A phenylalanine in a loop of Gem-associated protein 6, from ray-finned fish (Actinopteri), is the landmark of this site. Around it lie hydrophobic strand residues and a few charged side chains. The binder is a nanobody, numbered sequentially rather than by an antibody scheme. All structures and binding effects described here are computed predictions, not laboratory measurements.

Target sequence: MNEWREKKPQEWRRYVNNEVKVTAHEKQECQGWVFTVDPVSASVVLVNFQDTGRTCVTVVMGHAVEAVEILKEGGPEMEERLSSLFMPTGHHGLTKQELQHRKDSLRVWLEKNRIPVVEEGETLRVAGVLSVDPPYGPQDCSSSNEIILSRVQSLVQNNPVKM

Starting binder: QVQLQESGGGLVQAGGSLRLSCAASGRTSSLNLMGWFRQAPGKEREFVATISLNRDIEYYTDSVKGRFTISRDNAKNTVYLQMNSLKPDDTAVYYCAALGRRRAGLLLGGNADYWGQGTQVTVSS

Co-folded model of the target and the binder:
Amino acid sequence: MNEWREKKPQEWRRYVNNEVKVTAHEKQECQGWVFTVDPVSASVVLVNFQDTGRTCVTVVMGHAVEAVEILKEGGPEMEERLSSLFMPTGHHGLTKQELQHRKDSLRVWLEKNRIPVVEEGETLRVAGVLSVDPPYGPQDCSSSNEIILSRVQSLVQNNPVKM
Amino acid sequence: QVQLQESGGGLVQAGGSLRLSCAASGRTSSLNLMGWFRQAPGKEREFVATISLNRDIEYYTDSVKGRFTISRDNAKNTVYLQMNSLKPDDTAVYYCAALGRRRAGLLLGGNADYWGQGTQVTVSS
Repeated sequence: MNEWREKKPQEWRRYVNNEVKVTAHEKQECQGWVFTVDPVSASVVLVNFQDTGRTCVTVVMGHAVEAVEILKEGGPEMEERLSSLFMPTGHHGLTKQELQHRKDSLRVWLEKNRIPVVEEGETLRVAGVLSVDPPYGPQDCSSSNEIILSRVQSLVQNNPVKM
Repeated sequence: QVQLQESGGGLVQAGGSLRLSCAASGRTSSLNLMGWFRQAPGKEREFVATISLNRDIEYYTDSVKGRFTISRDNAKNTVYLQMNSLKPDDTAVYYCAALGRRRAGLLLGGNADYWGQGTQVTVSS
């Protein structure tokens, strides 16, 4: 019986951003701040911040979890620290407003060049075959079509609007 | 597209060491995370280790921590798994996997964008 895996996603969310002790099979114990619980496997991702500045990450597989005990509730500073740990490289040092401005600028530029653009959350889908992710530079374009990729990367690089 | 090619598998005695390599080719600048998974006969594929290509972060499943080390050489677009103190329970097909920069979350298996074809590691007693 694995009560941990049977929890609803909202029940797992109450553990996020808190320091916990995870008891696993054979009474093995792991302690750390919960970054997330994987909704498919119920695996617990624990973060420990070392005095050296190094961040240690441990994954306890959901099928191995026997108990999870909250030791300490995290505050807003810990929540922000955790939320930034695994952000893709392009999000560093930019505010939400700066990223939104870059997204809007690129959309306008591409549409001015007669290329259709659709917003899918934070991603711009370009010409139906190419995606552009934050921070919306040429290196943030992805497509399986290398010819289209090269053309759009050049166009993105030539956007006259600077940040 | 990205292609992943594993190498370095083989037969080794318990207590021995092996180093796996995964070379990425194609649009490798689109990648954020690369890692290793393994599947023993009759078992589910399981997470082993992941490294960020863009940050100084790596993480491991608890059963290999202290024995396995993941590393990267970004100039060669290659990720390595150094496996020390091998046990018969480590016998499996080892798969390289990758997650793109567009994907939120961690590389834990079900969300991988790209997979290699696998390399066999066999640890004899």

At the start, binder I57, Y59 and L106 lie against that phenylalanine, target F86. Every replacement is made in the binder, and each mutant is built from and compared with the running best, initially the starting design.

## Mutant 1

Problem: Does N54→S/I57→L/R101→V/L106→F strengthen the binder's hold?

Solution: No, predicted binding weakens, and no reliable pose emerges. Originally, N54 grazes target T89, I57 rests on target L85 and F86, R101 pairs with target D140, and L106 meets target F35, V45 and F86. Valine cannot keep the salt bridge and phenylalanine may crowd its neighbours, but neither effect is isolated.

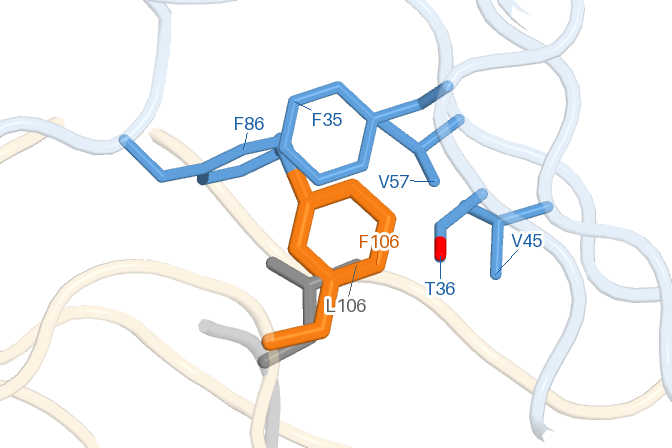
L106→F beside target F35, V45 and F86, with the old side chain gray, the new one orange and target residues blue. Here and below, any dashes link polar atoms that lie close in one sampled model; the text follows the consensus of the predictions, so the two can differ.

## Mutant 2

Problem: Determine whether binding rises after S52→N/Y59→V/G105→R/G110→S.

Solution: Yes, it is predicted to rise. Three positions that lacked steady contacts now reach the target: N52 brushes F86, R105 lies against F35 and F86, and S110 meets V40. Binder V59 keeps only target V57 among the tyrosine's partners. The pose shifts, adding contact from binder R55 to target M87 and hydrogen bonds from binder Y60 and T61 to the backbone of target V57 and V59. The replacements share the credit, and all four enter the running best.

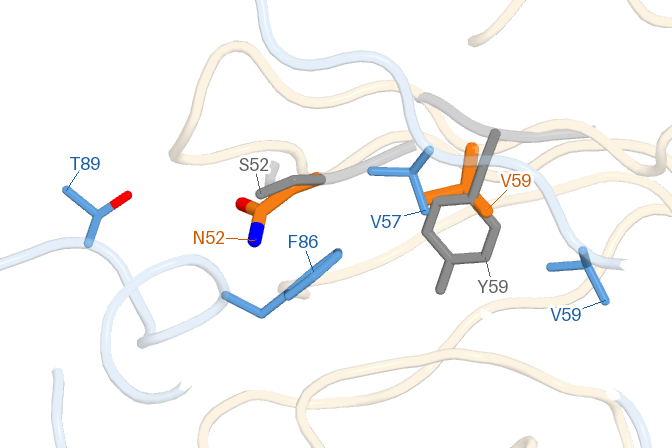
Y59→V and S52→N near target V57, V59 and F86.

## Mutant 3

Problem: Should the G109→L mutant bind worse than the running best?

Solution: No, it should bind about the same in the model. Glycine has no steady partner, whereas leucine touches target V40 and makes a backbone hydrogen bond to target D38. Binder E44 also pairs with target R5. Extra contacts bring no net gain here, so G109 stays.

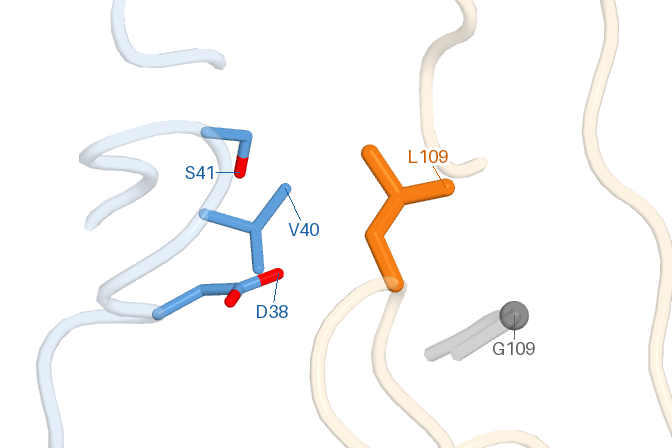
G109→L beside target D38, V40 and S41.

## Mutant 4

Problem: Should N32→R/R55→S/E58→K/R102→Y go into affinity maturation?

Solution: No; predicted binding suffers badly, with no dependable pose. N32 has no steady contact and E58 only grazes target V57, but R55 hydrogen-bonds to the backbone of target L85 and M87, and R102 pairs with target D140. Serine's short reach and tyrosine's lack of charge are plausible contributors.

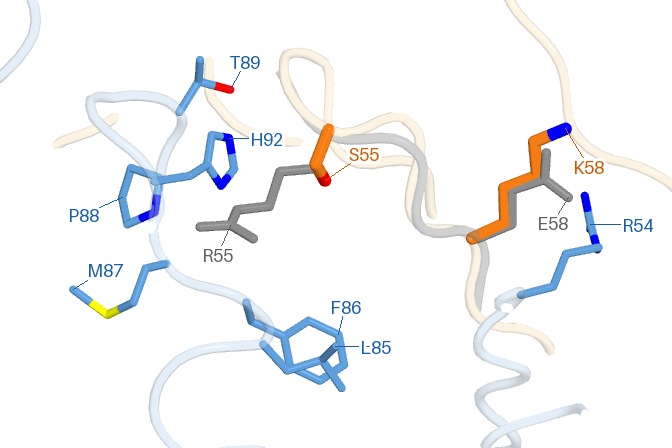
R55→S and E58→K laid onto the earlier pose, near target R54, L85, F86 and M87.

## Mutant 5

Problem: How would you characterise the impact of R101→Q on the bound state?

Solution: The modelled bound state is essentially unaltered. In the running best, R101 merely skims target S142, and glutamine finds no steady partner. The charge appears dispensable in this pose, though R101 is retained.

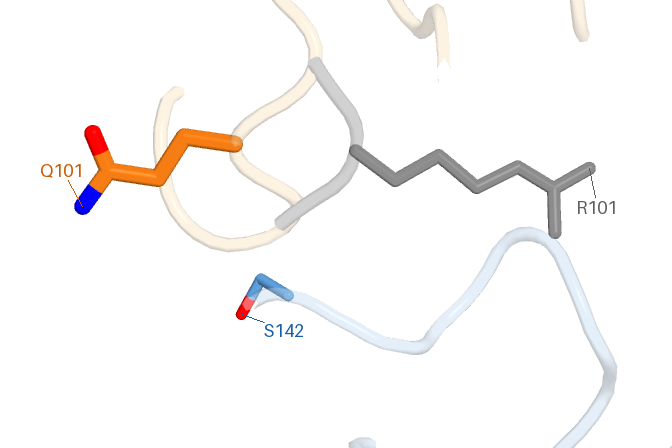
R101→Q near target S142, with the old binder laid onto the new pose.

## Mutant 6

Problem: Would L33→A/N52→S/V59→Y/S110→G tighten the binder's grip?

Solution: No, the predicted grip is far weaker, and the binder cannot be placed confidently. L33 has no steady contact. The other replacements restore starting residues where N52, V59 and S110 touch target F86, V57 and V40, respectively. That trio may work together with R105, although L33→A confounds the comparison.

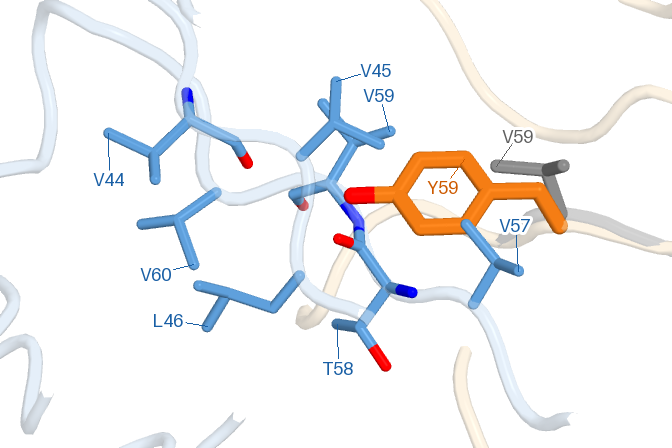
V59→Y laid onto the earlier pose, near target V57, T58 and V59.

## Mutant 7

Problem: Does V59→Q strengthen the hold on the target?

Solution: No, predicted binding gets much weaker, leaving no trustworthy pose. This replacement stands alone, so the loss belongs to position 59. Valine, like the starting tyrosine, offers a nonpolar surface to target V57. A polar amide probably fits poorly against that hydrophobic strand.

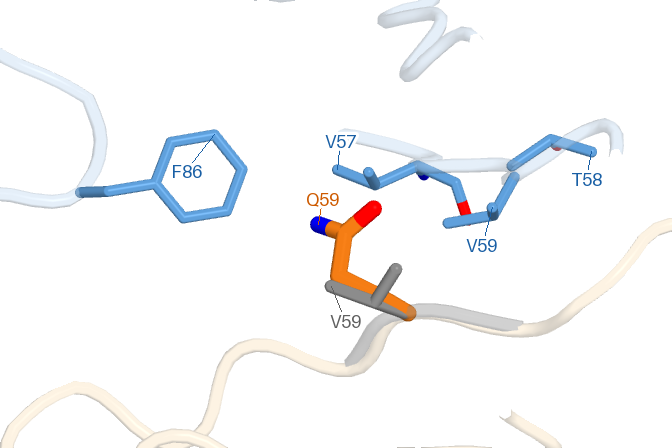
V59→Q laid onto the earlier pose, beside target V57, V59 and F86.

## Mutant 8

Problem: Determine whether binding rises after L108→R.

Solution: No, the prediction stays flat. Leucine rests against target D38, and arginine adds a salt bridge to it. The pose shifts, however: binder E58 pairs with target R54, while binder R55, T61 and R105 lose contacts with target M87, V59 and F35, respectively. Gains and losses may cancel, and L108 stays.

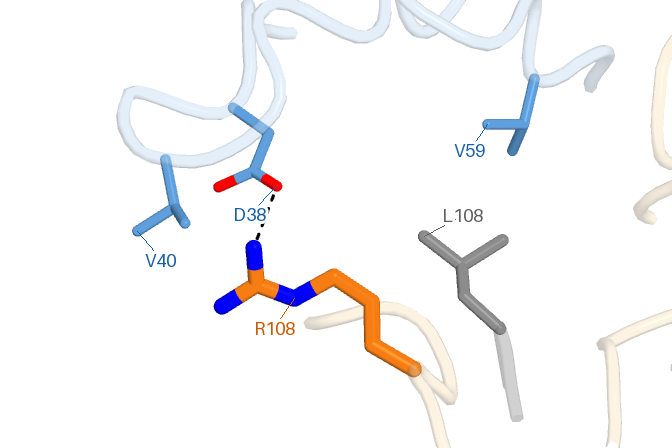
L108→R near target D38, V40 and V59.

## Mutant 9

Problem: Should N32→L/R102→Q/R105→M/L108→H bind worse than the running best?

Solution: No, its expected binding is about the same. Position 32 remains without a partner, and Q102 gives up target P88 and the salt bridge to target D140. M105 covers target V45 as well as F35 and F86, suggesting that a long nonpolar chain can serve here without arginine's charge. H108 hydrogen-bonds to target D38, while the shifted pose separates binder L106 from target F35. None of the four is kept.

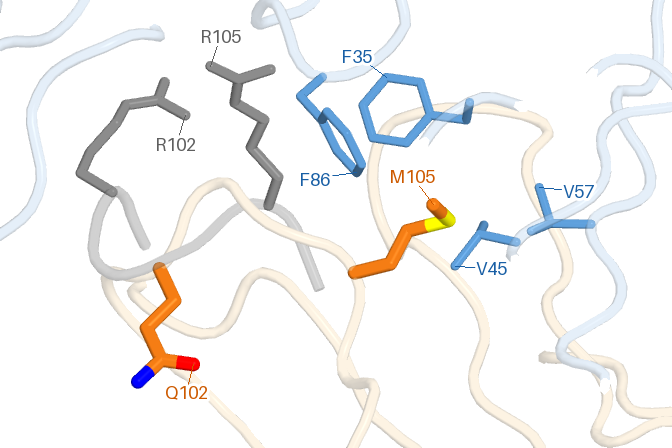
R102→Q and R105→M, with target F35, V45 and F86 and the old binder laid onto the new pose.

## Mutant 10

Problem: Should N52→S/N54→S/V59→W/R101→H go into affinity maturation?

Solution: No; it seems to undermine predicted binding severely, and no convincing pose is found. N52, N54 and R101 only brush target F86, T89 and S142, respectively. Fitting a large tryptophan where valine meets target V57 is a plausible difficulty, but the other replacements may contribute.

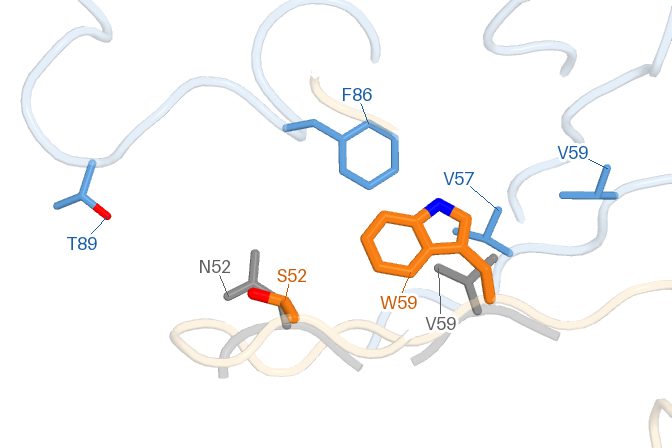
V59→W and N52→S near target V57, V59 and F86.

## Mutant 11

Problem: How would you characterise the impact of R103→G on the bound state?

Solution: The modelled bound state is stabilised. Neither residue touches the target steadily, but the pose shifts and binder E44 gains a salt bridge to target R5. That pair also appears in mutant 3 without benefit, so it is an incomplete explanation. Glycine may let CDR3 settle more comfortably. G103 joins the running best.

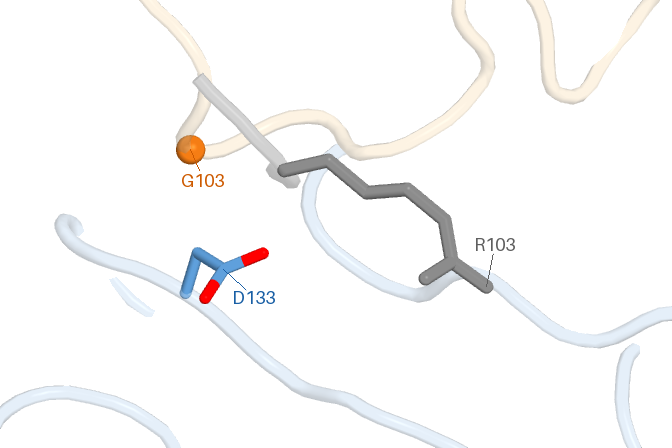
R103→G near target D133, with the old binder laid onto the new pose.

## Mutant 12

Problem: Would V59→Y/R105→L/L106→F/S110→D tighten the grip?

Solution: No, the predicted grip weakens sharply, and the pose becomes uncertain. All four positions touch the target beforehand: V59 at V57, R105 at F86, L106 at F35, V45 and F86, and S110 at V40. The new rings may crowd the hydrophobic patch, and aspartate may be repelled by nearby target D38. These effects cannot be separated.

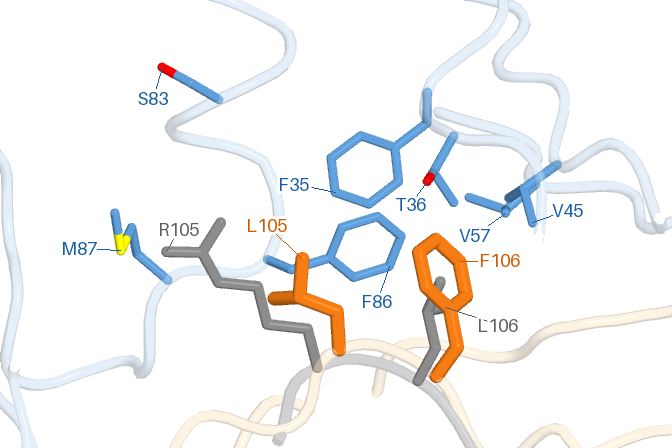
L106→F and R105→L laid onto the earlier pose, near target F35, V45 and F86.

## Mutant 13

Problem: Does E58→P/R101→P/R102→G/G103→L strengthen the hold?

Solution: No, predicted binding is far weaker, with no reliable placement. The old contacts explain little: E58 grazes target V57, R102 skims target D133 and the stretch around D140, and the others have no steady partner. Adding prolines and moving a glycine could instead distort the binder's loops.

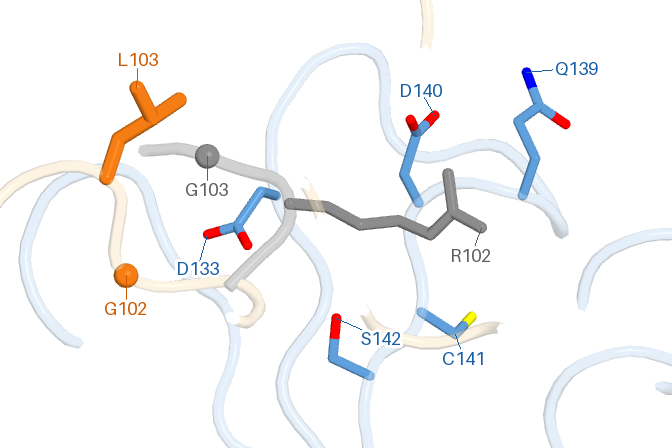
R102→G and G103→L laid onto the earlier pose, near target D133, D140 and S142.

## Mutant 14

Problem: Determine whether binding rises after L33→A.

Solution: Yes, predicted binding rises substantially. This CDR1 position has no steady target contact before or after. Yet in CDR2, N52 settles against target F86, N54 against target P88 and I57 against target L85. Removing bulk may give that neighbouring loop room to seat itself. A33 enters the running best, showing how the failure of mutant 6 can conceal a useful replacement.

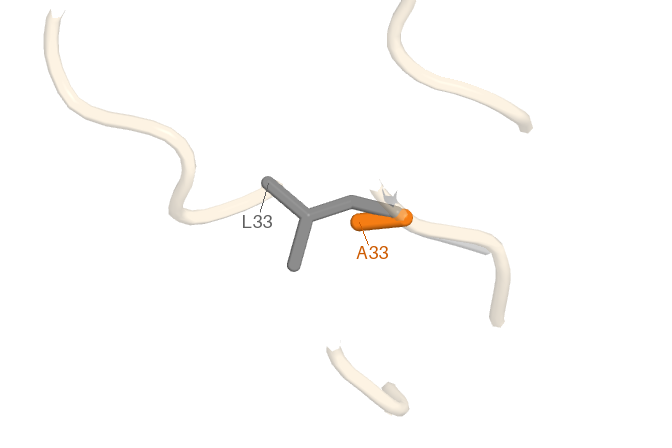
L33→A, with the old binder laid onto the new pose and no target residue close enough to draw.

## Mutant 15

Problem: Should the L108→A mutant bind worse than the running best?

Solution: Yes, it is expected to bind worse. Alanine no longer reaches target D38, and binder S110 loses target V40. New contacts from binder I57 and E58 to target V57 do not compensate. Since arginine is tolerated at 108, reach seems to matter more than strict hydrophobicity. L108 stays.

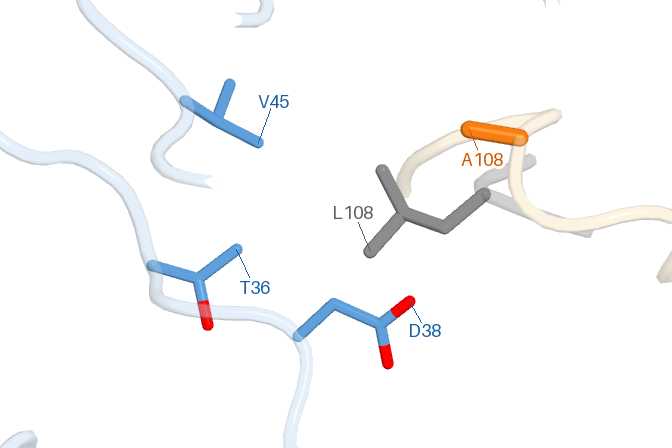
L108→A near target T36, D38 and V45.

## Mutant 16

Problem: Should R55→K/R105→S/L106→F/L108→W go into affinity maturation?

Solution: No; it seems to undermine binding in the model. K55 keeps arginine's hydrogen bond to the target M87 backbone but loses the one to L85. S105 gives up target F86 and M87. F106 retains leucine's partners, and W108 extends from target D38 to T36 and V45, while binder S110 loses target V40. The larger rings apparently fail to offset these losses, though no single cause is isolated.

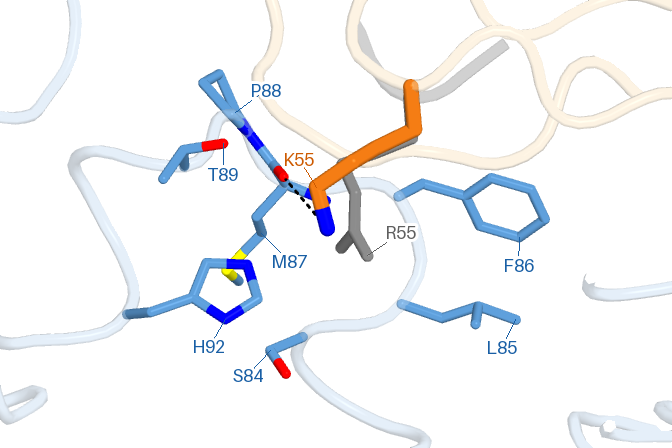
R55→K beside target L85, F86 and M87, with the old binder laid onto the new pose.

## Mutant 17

Problem: How would you characterise the impact of N52→D on the bound state?

Solution: The predicted bound state is much the same. Both residues lie against target F86 and have similar shapes, suggesting that this contact depends more on size than on charge. N52 stays.

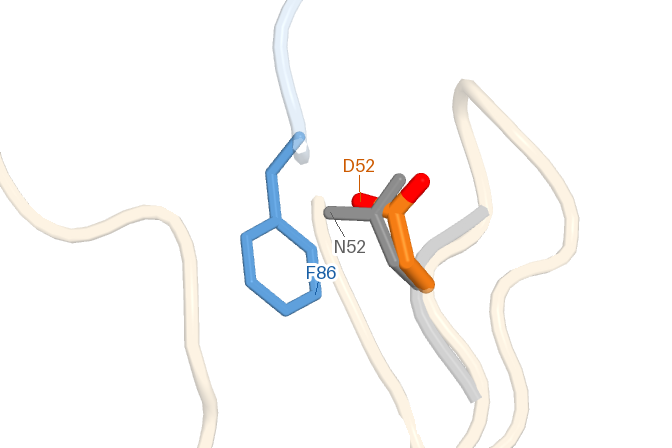
N52→D beside target F86, with the old binder laid onto the new pose.

## Mutant 18

Problem: Would L106→I tighten the grip?

Solution: Yes, it strengthens predicted binding. Both isomers contact target F35, V45 and F86, so the partners alone do not explain the gain. Isoleucine branches closer to the backbone and may fit this hydrophobic patch more snugly. I106 is kept.

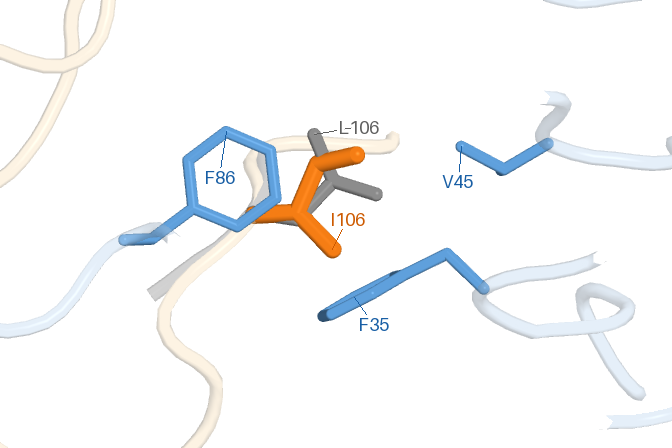
L106→I among target F35, V45 and F86, with the old binder laid onto the new pose.

## What the target asks of a binder

The best design overall is mutant 18, carrying L33→A/S52→N/Y59→V/R103→G/G105→R/L106→I/G110→S. It is predicted to bind far better than the start, with a confidently modelled interface.

Final binder: QVQLQESGGGLVQAGGSLRLSCAASGRTSSLNAMGWFRQAPGKEREFVATINLNRDIEVYTDSVKGRFTISRDNAKNTVYLQMNSLKPDDTAVYYCAALGRRGARILLGSNADYWGQGTQVTVSS

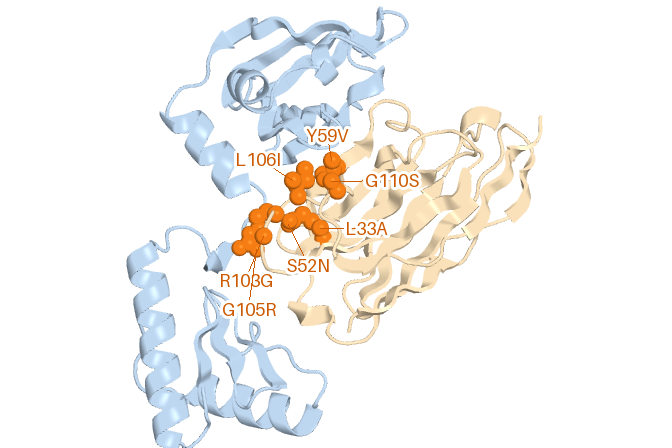
The final complex, with the target pale blue, the binder pale orange and side chains that differ from the start as orange spheres.

The predictions favor surrounding target F86, here with binder N52, I57, V59, R105 and I106. Position 106 suits a branched aliphatic side chain, preferably isoleucine, which also covers target F35 and V45. Position 59 suits valine against target V57, while binder Y60, T61 and D62 hydrogen-bond to the backbone of that strand.

At the edges, the favored design keeps R55 to hydrogen-bond with the backbone of target S84, L85 and M87. It has a side chain at 108 long enough to reach target D38, and serine at 110 beside target D38 and V40. Small residues are favored at 33 and 103, although neither contacts the target steadily. Salt bridges link binder E44, E58 and R101 to target R5, R54 and D140, but adding such a pair does not reliably improve the prediction.

The predictions argue directly against glutamine at 59 and alanine at 108. Returning to an aromatic residue at 59, placing phenylalanine at 106, replacing R55 and adding loop prolines also call for caution, though each fares poorly only alongside other replacements.